Fitting an antibody to the XisI protein

The surface this antibody Fv covers on XisI, a protein from an Acidobacteriota bacterium, combines loops with parts of helices and strands. One stretch is polar and rich in aspartate, while another offers aromatic rings and leucines.

The target sequence: MDKLKKYREILRSIILRYANYNPSYSKTDWLPICDDERGEYLLVDVGWKENEERTYLTVFHFRIKNDKIYVEQDNTDASPVQQMLDAGVPKEDIVLAFYSPSHRKLTDFALA

The starting antibody: VH: QVQLQESGPGLVKPSETLSLTCTVSGSSLSVFIWHWVRQPPGKGLEGLGVIFPSGKSLYNSALMSRVTISKDNSKSQVSLKMSSLTAADTAVYYCARQSHNHALSVWGQGTTVTVSS VL: DIQMTQSPSSLSASLGDRVTISCSASQGDSRRLNWYQQKPDGTVKLLIYYETRLRSGVPSRFSGSGSGTDYTLTISSLQPEDIATYYCQQFDLFLATFGGGTKLEIK

Backbone model:
Amino acid sequence: MDKLKKYREILRSIILRYANYNPSYSKTDWLPICDDERGEYLLVDVGWKENEERTYLTVFHFRIKNDKIYVEQDNTDASPVQQMLDAGVPKEDIVLAFYSPSHRKLTDFALA
Amino acid sequence: QVQLQESGPGLVKPSETLSLTCTVSGSSLSVFIWHWVRQPPGKGLEGLGVIFPSGKSLYNSALMSRVTISKDNSKSQVSLKMSSLTAADTAVYYCARQSHNHALSVWGQGTTVTVSS
Amino acid sequence: DIQMTQSPSSLSASLGDRVTISCSASQGDSRRLNWYQQKPDGTVKLLIYYETRLRSGVPSRFSGSGSGTDYTLTISSLQPEDIATYYCQQFDLFLATFGGGTKLEIK
């Protein structure tokens, strides 16, 4: 299995797993959006709360770019990055893109 | 469930060194940024410093000469050492995880440290 | 250095009241302001992050607003369990900087 096919499968698995955690009492949808061709993987929280408050936010956004995984958004207390590591993605292939390029140097993950 | 538990001595003498340990369960130390925060009696919360996944640390400038933060990934522990204690260092000490939503999303229960003769 | 000023420092209100707590930052270039609740037993919890985003599990009576340097935390209908001290917070190059706190009591 080539590396990028493996990464696509890992990212899809993470997105779909968390899409199933949405509590049933919530009136919002946690929408899994997986585009293997473009390498874009999102989990989006969309809807209206019971108090008529608008919900529209990205829970996760992962990208396959330059043969690496870019973590653009992780709006949770979960650890999808740890799940990527546990699935065999090396740190050298993960970019914490929610940090600025200069701040990424404070991590052991890829800079770009 | 991520849980953080601070431990250490409750009473320490002036001029001694404080050693506190934050034991982390349910989370890797190598993915997140870990904070120490304290609260003197009747006062507010004060950030002491952080440790990054790389093991590099940054400290509150007012305290940086006396504070060291380290971690042991294999024991899932984050440690705080503070030298040259005075009564002003009496406080509740917390550890906290900075999650990727850029907030201190998980806190320990805190441990009380009294610096007294 | 970011300095944060909360007002009022203490507040007494009746059950069911609308309560507003203010936080002012000395610089507007910090992009994220968070709110925390500290219960009387010392337990600290994140309420709101990113100025307005309510953490999962926090009651909908809590809301955050503001931008630039001026932010507010609002409790739309005060409940007995809301007795706490509330802190605003920003990061100054990763270091946590807190407001002075607002102690909320119910009369």

Every structure and binding effect here is computed, and none is measured. Residues are numbered sequentially along each chain, and each candidate is built on and compared with the working design, the best so far.

What do heavy-chain V31->F and N101->R do, when the valine rests against target V81 and Q82, and the asparagine meets target N75 and shares a backbone hydrogen bond with D74? Predicted affinity falls sharply. No reliable bound structure emerges, so crowding by either larger side chain is only a guess.

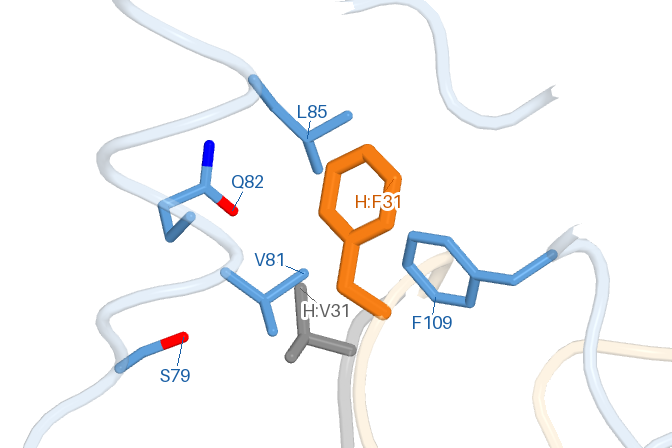
Heavy-chain V31->F near target V81 and Q82, with the old side chain gray, the new one orange and target residues blue. Throughout, dashed lines are the polar contacts of just the one model drawn; the text counts only contacts that most of the models share.

How about heavy-chain S28->T, P53->R and K56->F? The serine hydrogen-bonds to target Q82, the proline grazes target L106, T107 and D108, and the lysine lies against L106. Predicted binding is greatly reduced. The antibody cannot be placed with confidence, leaving the cause open.

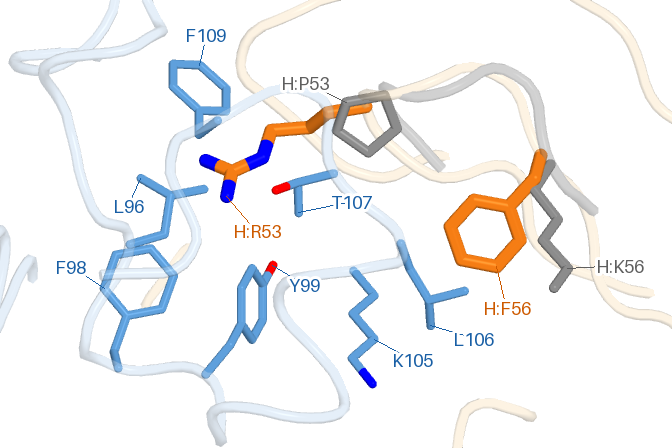
Heavy-chain P53->R and K56->F, overlaid on the earlier pose near target L96, Y99, L106 and T107.

Heavy-chain F32 sits against target S79, so what follows from F32->L alone? Predicted affinity falls. Leucine hardly reaches S79, and heavy-chain H100 and N101 lose their hydrogen bonds to target D74. The phenyl ring may help hold this part of the interface in position.

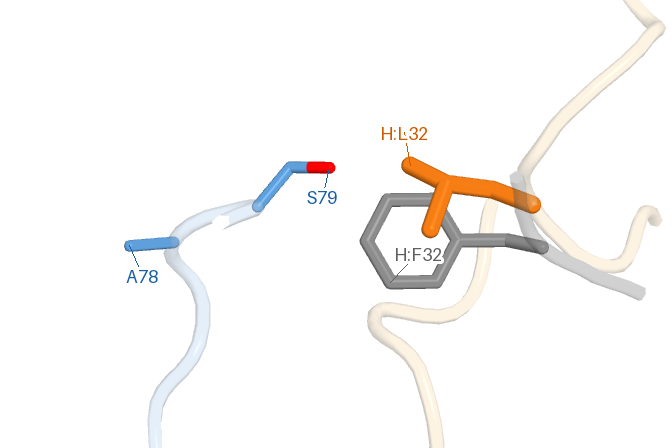
Heavy-chain F32->L beside target A78 and S79.

What happens with heavy-chain F52->L and light-chain Y49->F, where the original rings touch target L106 and N75 respectively? This candidate has reduced predicted binding. Leucine keeps the L106 contact and phenylalanine moves to target T76, but heavy-chain R97 and H100 lose hydrogen bonds to target D77 and D74. Either substitution might unsettle the fit along that acidic stretch.

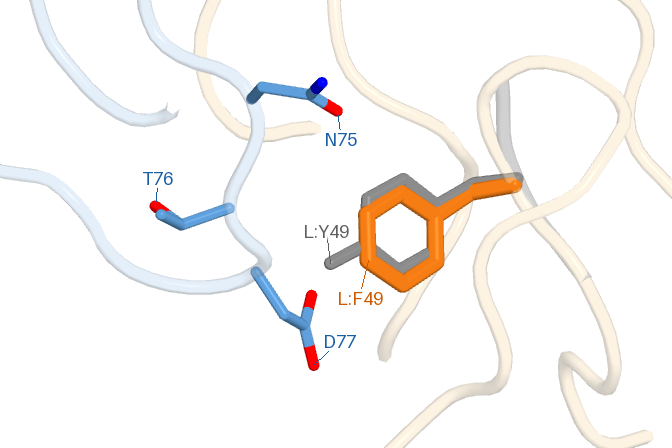
Light-chain Y49->F near target N75, T76 and D77, with the old binder overlaid on the new pose.

How do heavy-chain F52->V and S105->R fare with light-chain F94->A? Both phenylalanines touch target L106, the light-chain one also meets target Y99 and H103, and the serine skims target D77. Predicted affinity drops steeply, with no dependable pose. Removing two rings from one patch is a plausible cause, though the arginine could also contribute.

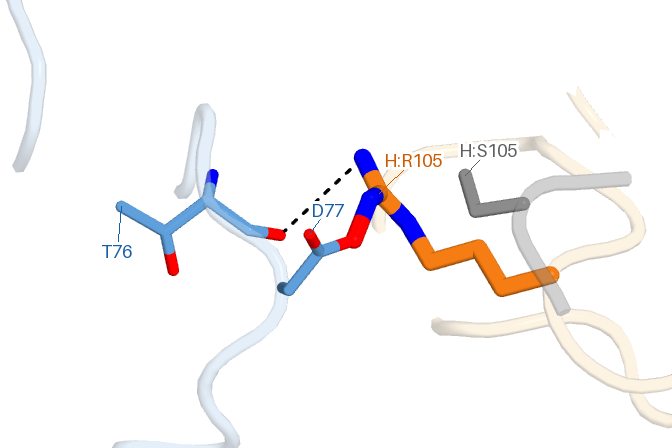
Heavy-chain S105->R near target T76 and D77.

What comes of heavy-chain S30->T with light-chain R53->Y? The serine only brushes target Q82, K91 and F109, as the arginine does target N75. Predicted binding is improved, and both substitutions enter the working design. Threonine hydrogen-bonds to target K91 through its backbone and side chain, while tyrosine lies against target L57 and N75. Light-chain R32 also gains hydrogen bonds to target Q73 and N75, although heavy-chain H100 loses its bond to target D74. Turning glancing contacts into close ones probably helps, but the credit cannot be divided.

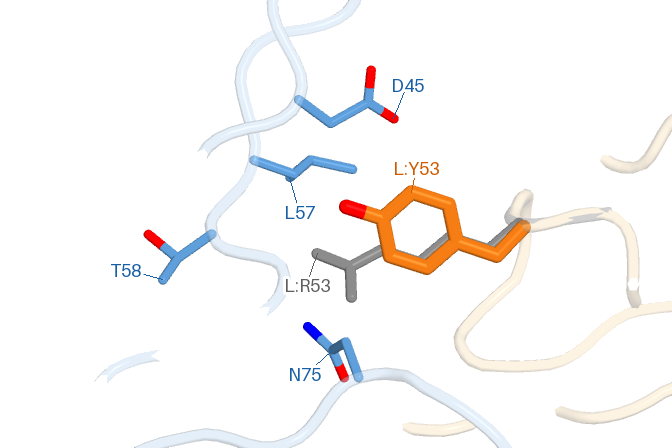
Light-chain R53->Y near target L57 and N75, with the old binder overlaid on the new pose.

What do two lysines, heavy-chain S54->K and H100->K, bring? The serine hydrogen-bonds to the backbone of target L106, and the histidine nestles against target D74, V81 and F98. The result is a large fall in predicted affinity. Without a trustworthy pose, contacts cannot explain it.

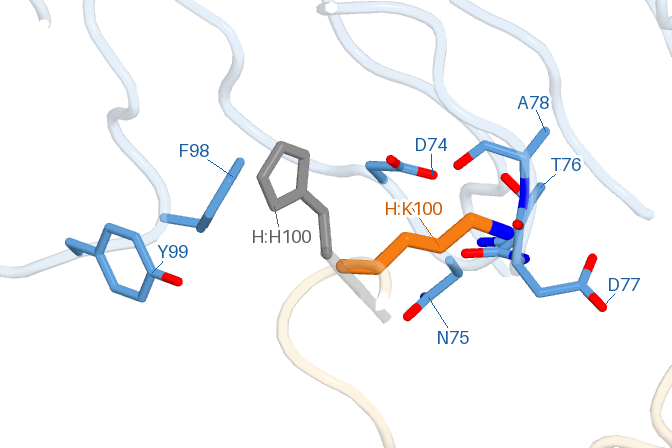
Heavy-chain H100->K, overlaid on the earlier pose near target D74 and F98.

Where do heavy-chain V31->Y and S99->D lead, with the valine now touching target V81 and F109 and the serine just reaching target D77? Predicted binding is much reduced. Tyrosine keeps the valine's partners and aspartate hydrogen-bonds to target S79, but the antibody shifts and heavy-chain T30 loses its bonds to target K91. Extra bulk, or negative charge near an acidic loop, may be responsible.

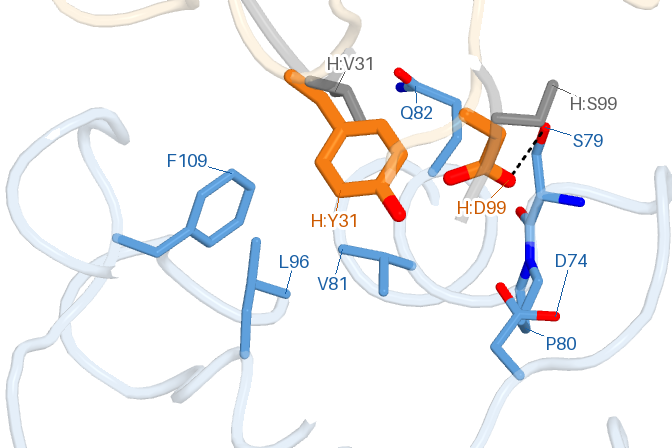
Heavy-chain V31->Y and S99->D among target S79, V81 and F109.

What about heavy-chain I33->E, P53->M and H102->F, at positions touching target Y99, T107 and F98 respectively? Predicted affinity rises, and all three are carried forward. Glutamate hydrogen-bonds to target Y99 and H103, methionine reaches target L96, Y99, T107 and F109, and phenylalanine meets target F98 and Y99. Heavy-chain H100 also regains its bond to target D74. Together the substitutions seem to cover a greasy patch while giving its polar groups a partner.

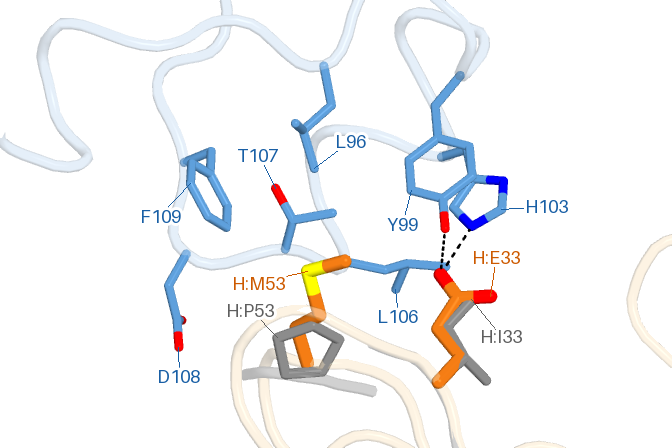
Heavy-chain P53->M and I33->E with target L96, Y99, H103, T107 and F109.

How does heavy-chain F32->L do alongside light-chain R55->H, replacing the ring on target S79 and an arginine salt-bridged to target D77? Predicted binding is reduced. Leucine finds no stable contact, histidine touches D77 without the salt bridge, and heavy-chain R97 loses its bond to that aspartate's backbone. Losing the charge may hurt, but the leucine was already unfavorable alone.

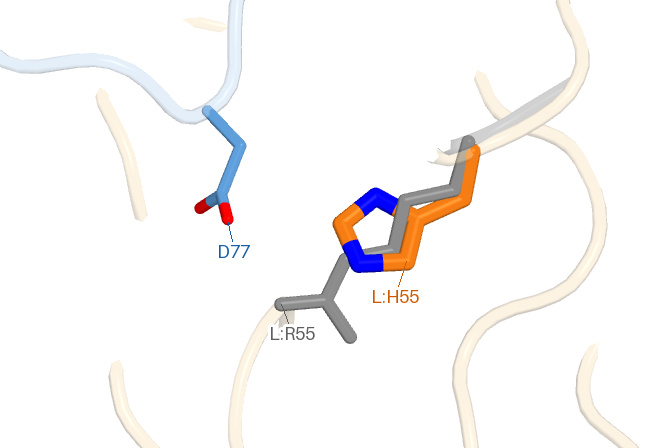
Light-chain R55->H beside target D77.

Does one hydroxyl matter in light-chain F94->Y, where the ring lies against target H103 and L106? Predicted binding is improved, so tyrosine joins the working design. Its partners are the same, and the contacts do not explain the gain. A more polar ring may simply suit this spot.

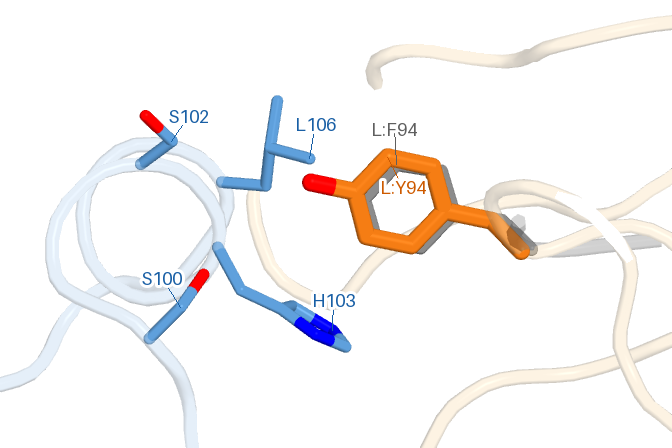
Light-chain F94->Y near target S102, H103 and L106.

What is the effect of heavy-chain T30->D and H100->L with light-chain Y94->K? The threonine and histidine hydrogen-bond to target K91 and D74 respectively, and the tyrosine covers target H103 and L106. Predicted affinity falls a long way. Aspartate forms a salt bridge with K91 and lysine keeps the tyrosine's partners, but leucine's side chain cannot bond to D74. Packing also loosens at heavy-chain V31, E33 and M53, and these losses may outweigh the new charge pair.

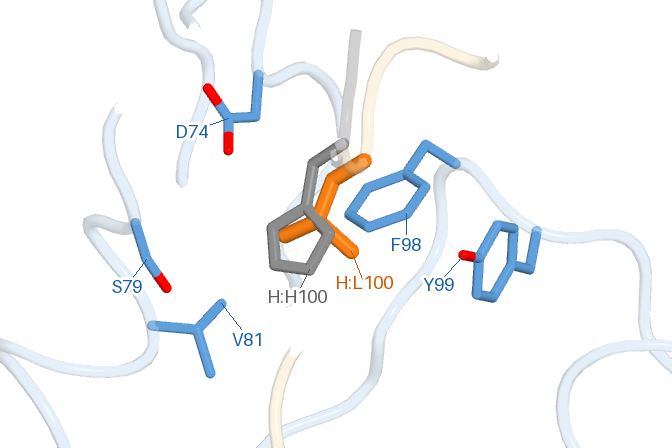
Heavy-chain H100->L among target D74, V81 and F98.

What if heavy-chain F32->W and F102->I replace the ring on target S79 and the ring on target F98 and Y99? This candidate shows sharply reduced predicted binding. Tryptophan adds contact with target A78, but isoleucine leaves the aromatic pair, and heavy-chain T30 loses its bond to target K91. Lost ring packing is a likely cause, though tryptophan's size may play a part.

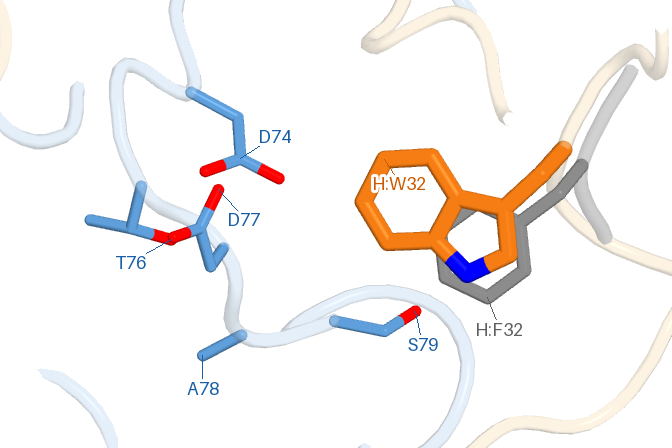
Heavy-chain F32->W near target A78 and S79.

How do heavy-chain F52->L and S54->G play out, when both original residues touch target L106 and the serine also bonds to its backbone? Predicted affinity goes down. Leucine still meets L106 and glycine keeps the backbone-to-backbone bond, but the serine's side-chain bond and packing disappear. The smaller pair probably holds L106 less snugly.

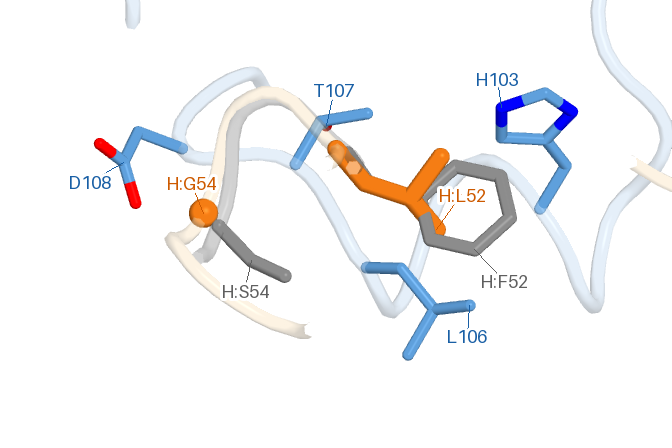
Heavy-chain S54->G and F52->L near target H103, L106 and T107.

Light-chain Y53 rests on target L57, so what does Y53->W do? Predicted binding is essentially unchanged, and the working design keeps tyrosine. Tryptophan touches both target L57 and N75, suggesting room for a larger ring but little benefit from it.

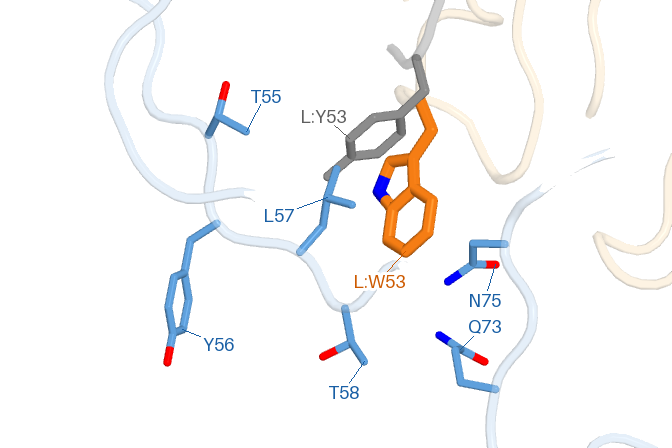
Light-chain Y53->W beside target L57 and N75.

What does heavy-chain H100->K do by itself, replacing a histidine that bonds to target D74 and touches V81 and F98? Predicted affinity falls. Lysine makes a salt bridge with D74 and hydrogen bonds to the backbone of target T76 and A78. However, both it and heavy-chain V31 lose target V81, and heavy-chain T30 loses its bond to target K91. Histidine's compact, polar ring seems to fit this mixed site better than a long charged chain.

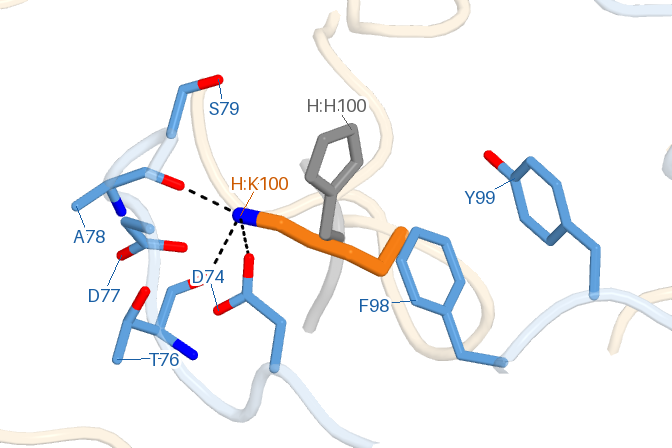
Heavy-chain H100->K among target D74, T76, A78 and F98.

What results from heavy-chain S99->N with light-chain Y94->L, when the serine sits against target D77 and the tyrosine against target H103 and L106? Predicted binding is reduced. Asparagine only grazes D77, leucine loses L106, and heavy-chain E33 lets go of target H103. Either substitution could be loosening the fit.

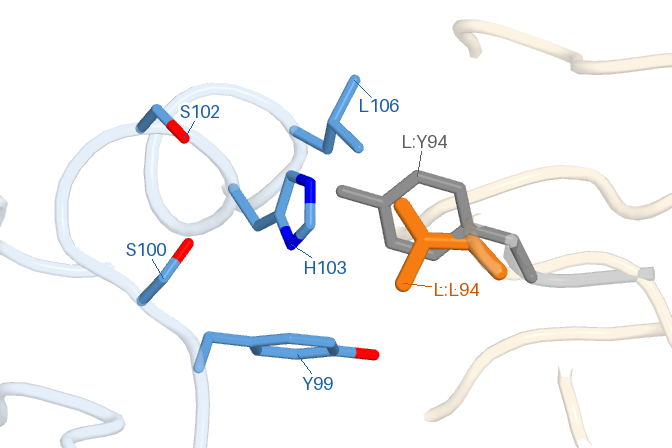
Light-chain Y94->L near target Y99, H103 and L106.

The best design overall combines heavy-chain S30->T, I33->E, P53->M and H102->F with light-chain R53->Y and F94->Y. Its predicted binding is greatly improved over the start, and its interface is modelled with confidence.

The final antibody: VH: QVQLQESGPGLVKPSETLSLTCTVSGSSLTVFEWHWVRQPPGKGLEGLGVIFMSGKSLYNSALMSRVTISKDNSKSQVSLKMSSLTAADTAVYYCARQSHNFALSVWGQGTTVTVSS VL: DIQMTQSPSSLSASLGDRVTISCSASQGDSRRLNWYQQKPDGTVKLLIYYETYLRSGVPSRFSGSGSGTDYTLTISSLQPEDIATYYCQQFDLYLATFGGGTKLEIK

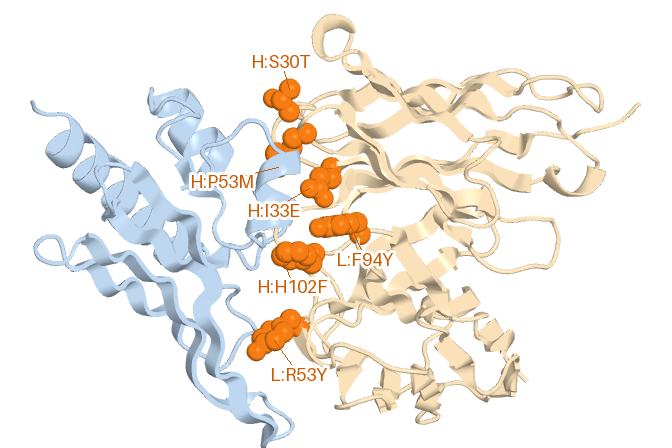
The final complex, with the target pale blue, the binder pale orange and side chains that differ from the start as orange spheres.

On the target's aromatic and leucine-rich patch, the predictions favor broad packing with a hydrogen-bond partner alongside. Heavy-chain E33, M53 and F102 supply this as a group around target F98, Y99 and H103. At target L106 they favor heavy-chain F52, the hydroxyl of heavy-chain S54, and tyrosine at light-chain 94, the one gain traced to a single substitution.

Along the acidic stretch, they favor keeping heavy-chain H100 at target D74 and heavy-chain F32 at target S79, each supported by a substitution made alone. Less direct evidence supports small residues at heavy-chain 31 and 99, light-chain R55 and heavy-chain R97 at target D77, and heavy-chain T30 at target K91. Either tyrosine or tryptophan at light-chain 53 serves at target L57.

The predictions argue against trading interface rings for aliphatic side chains, enlarging heavy-chain V31, or adding a salt bridge at the expense of the surrounding fit.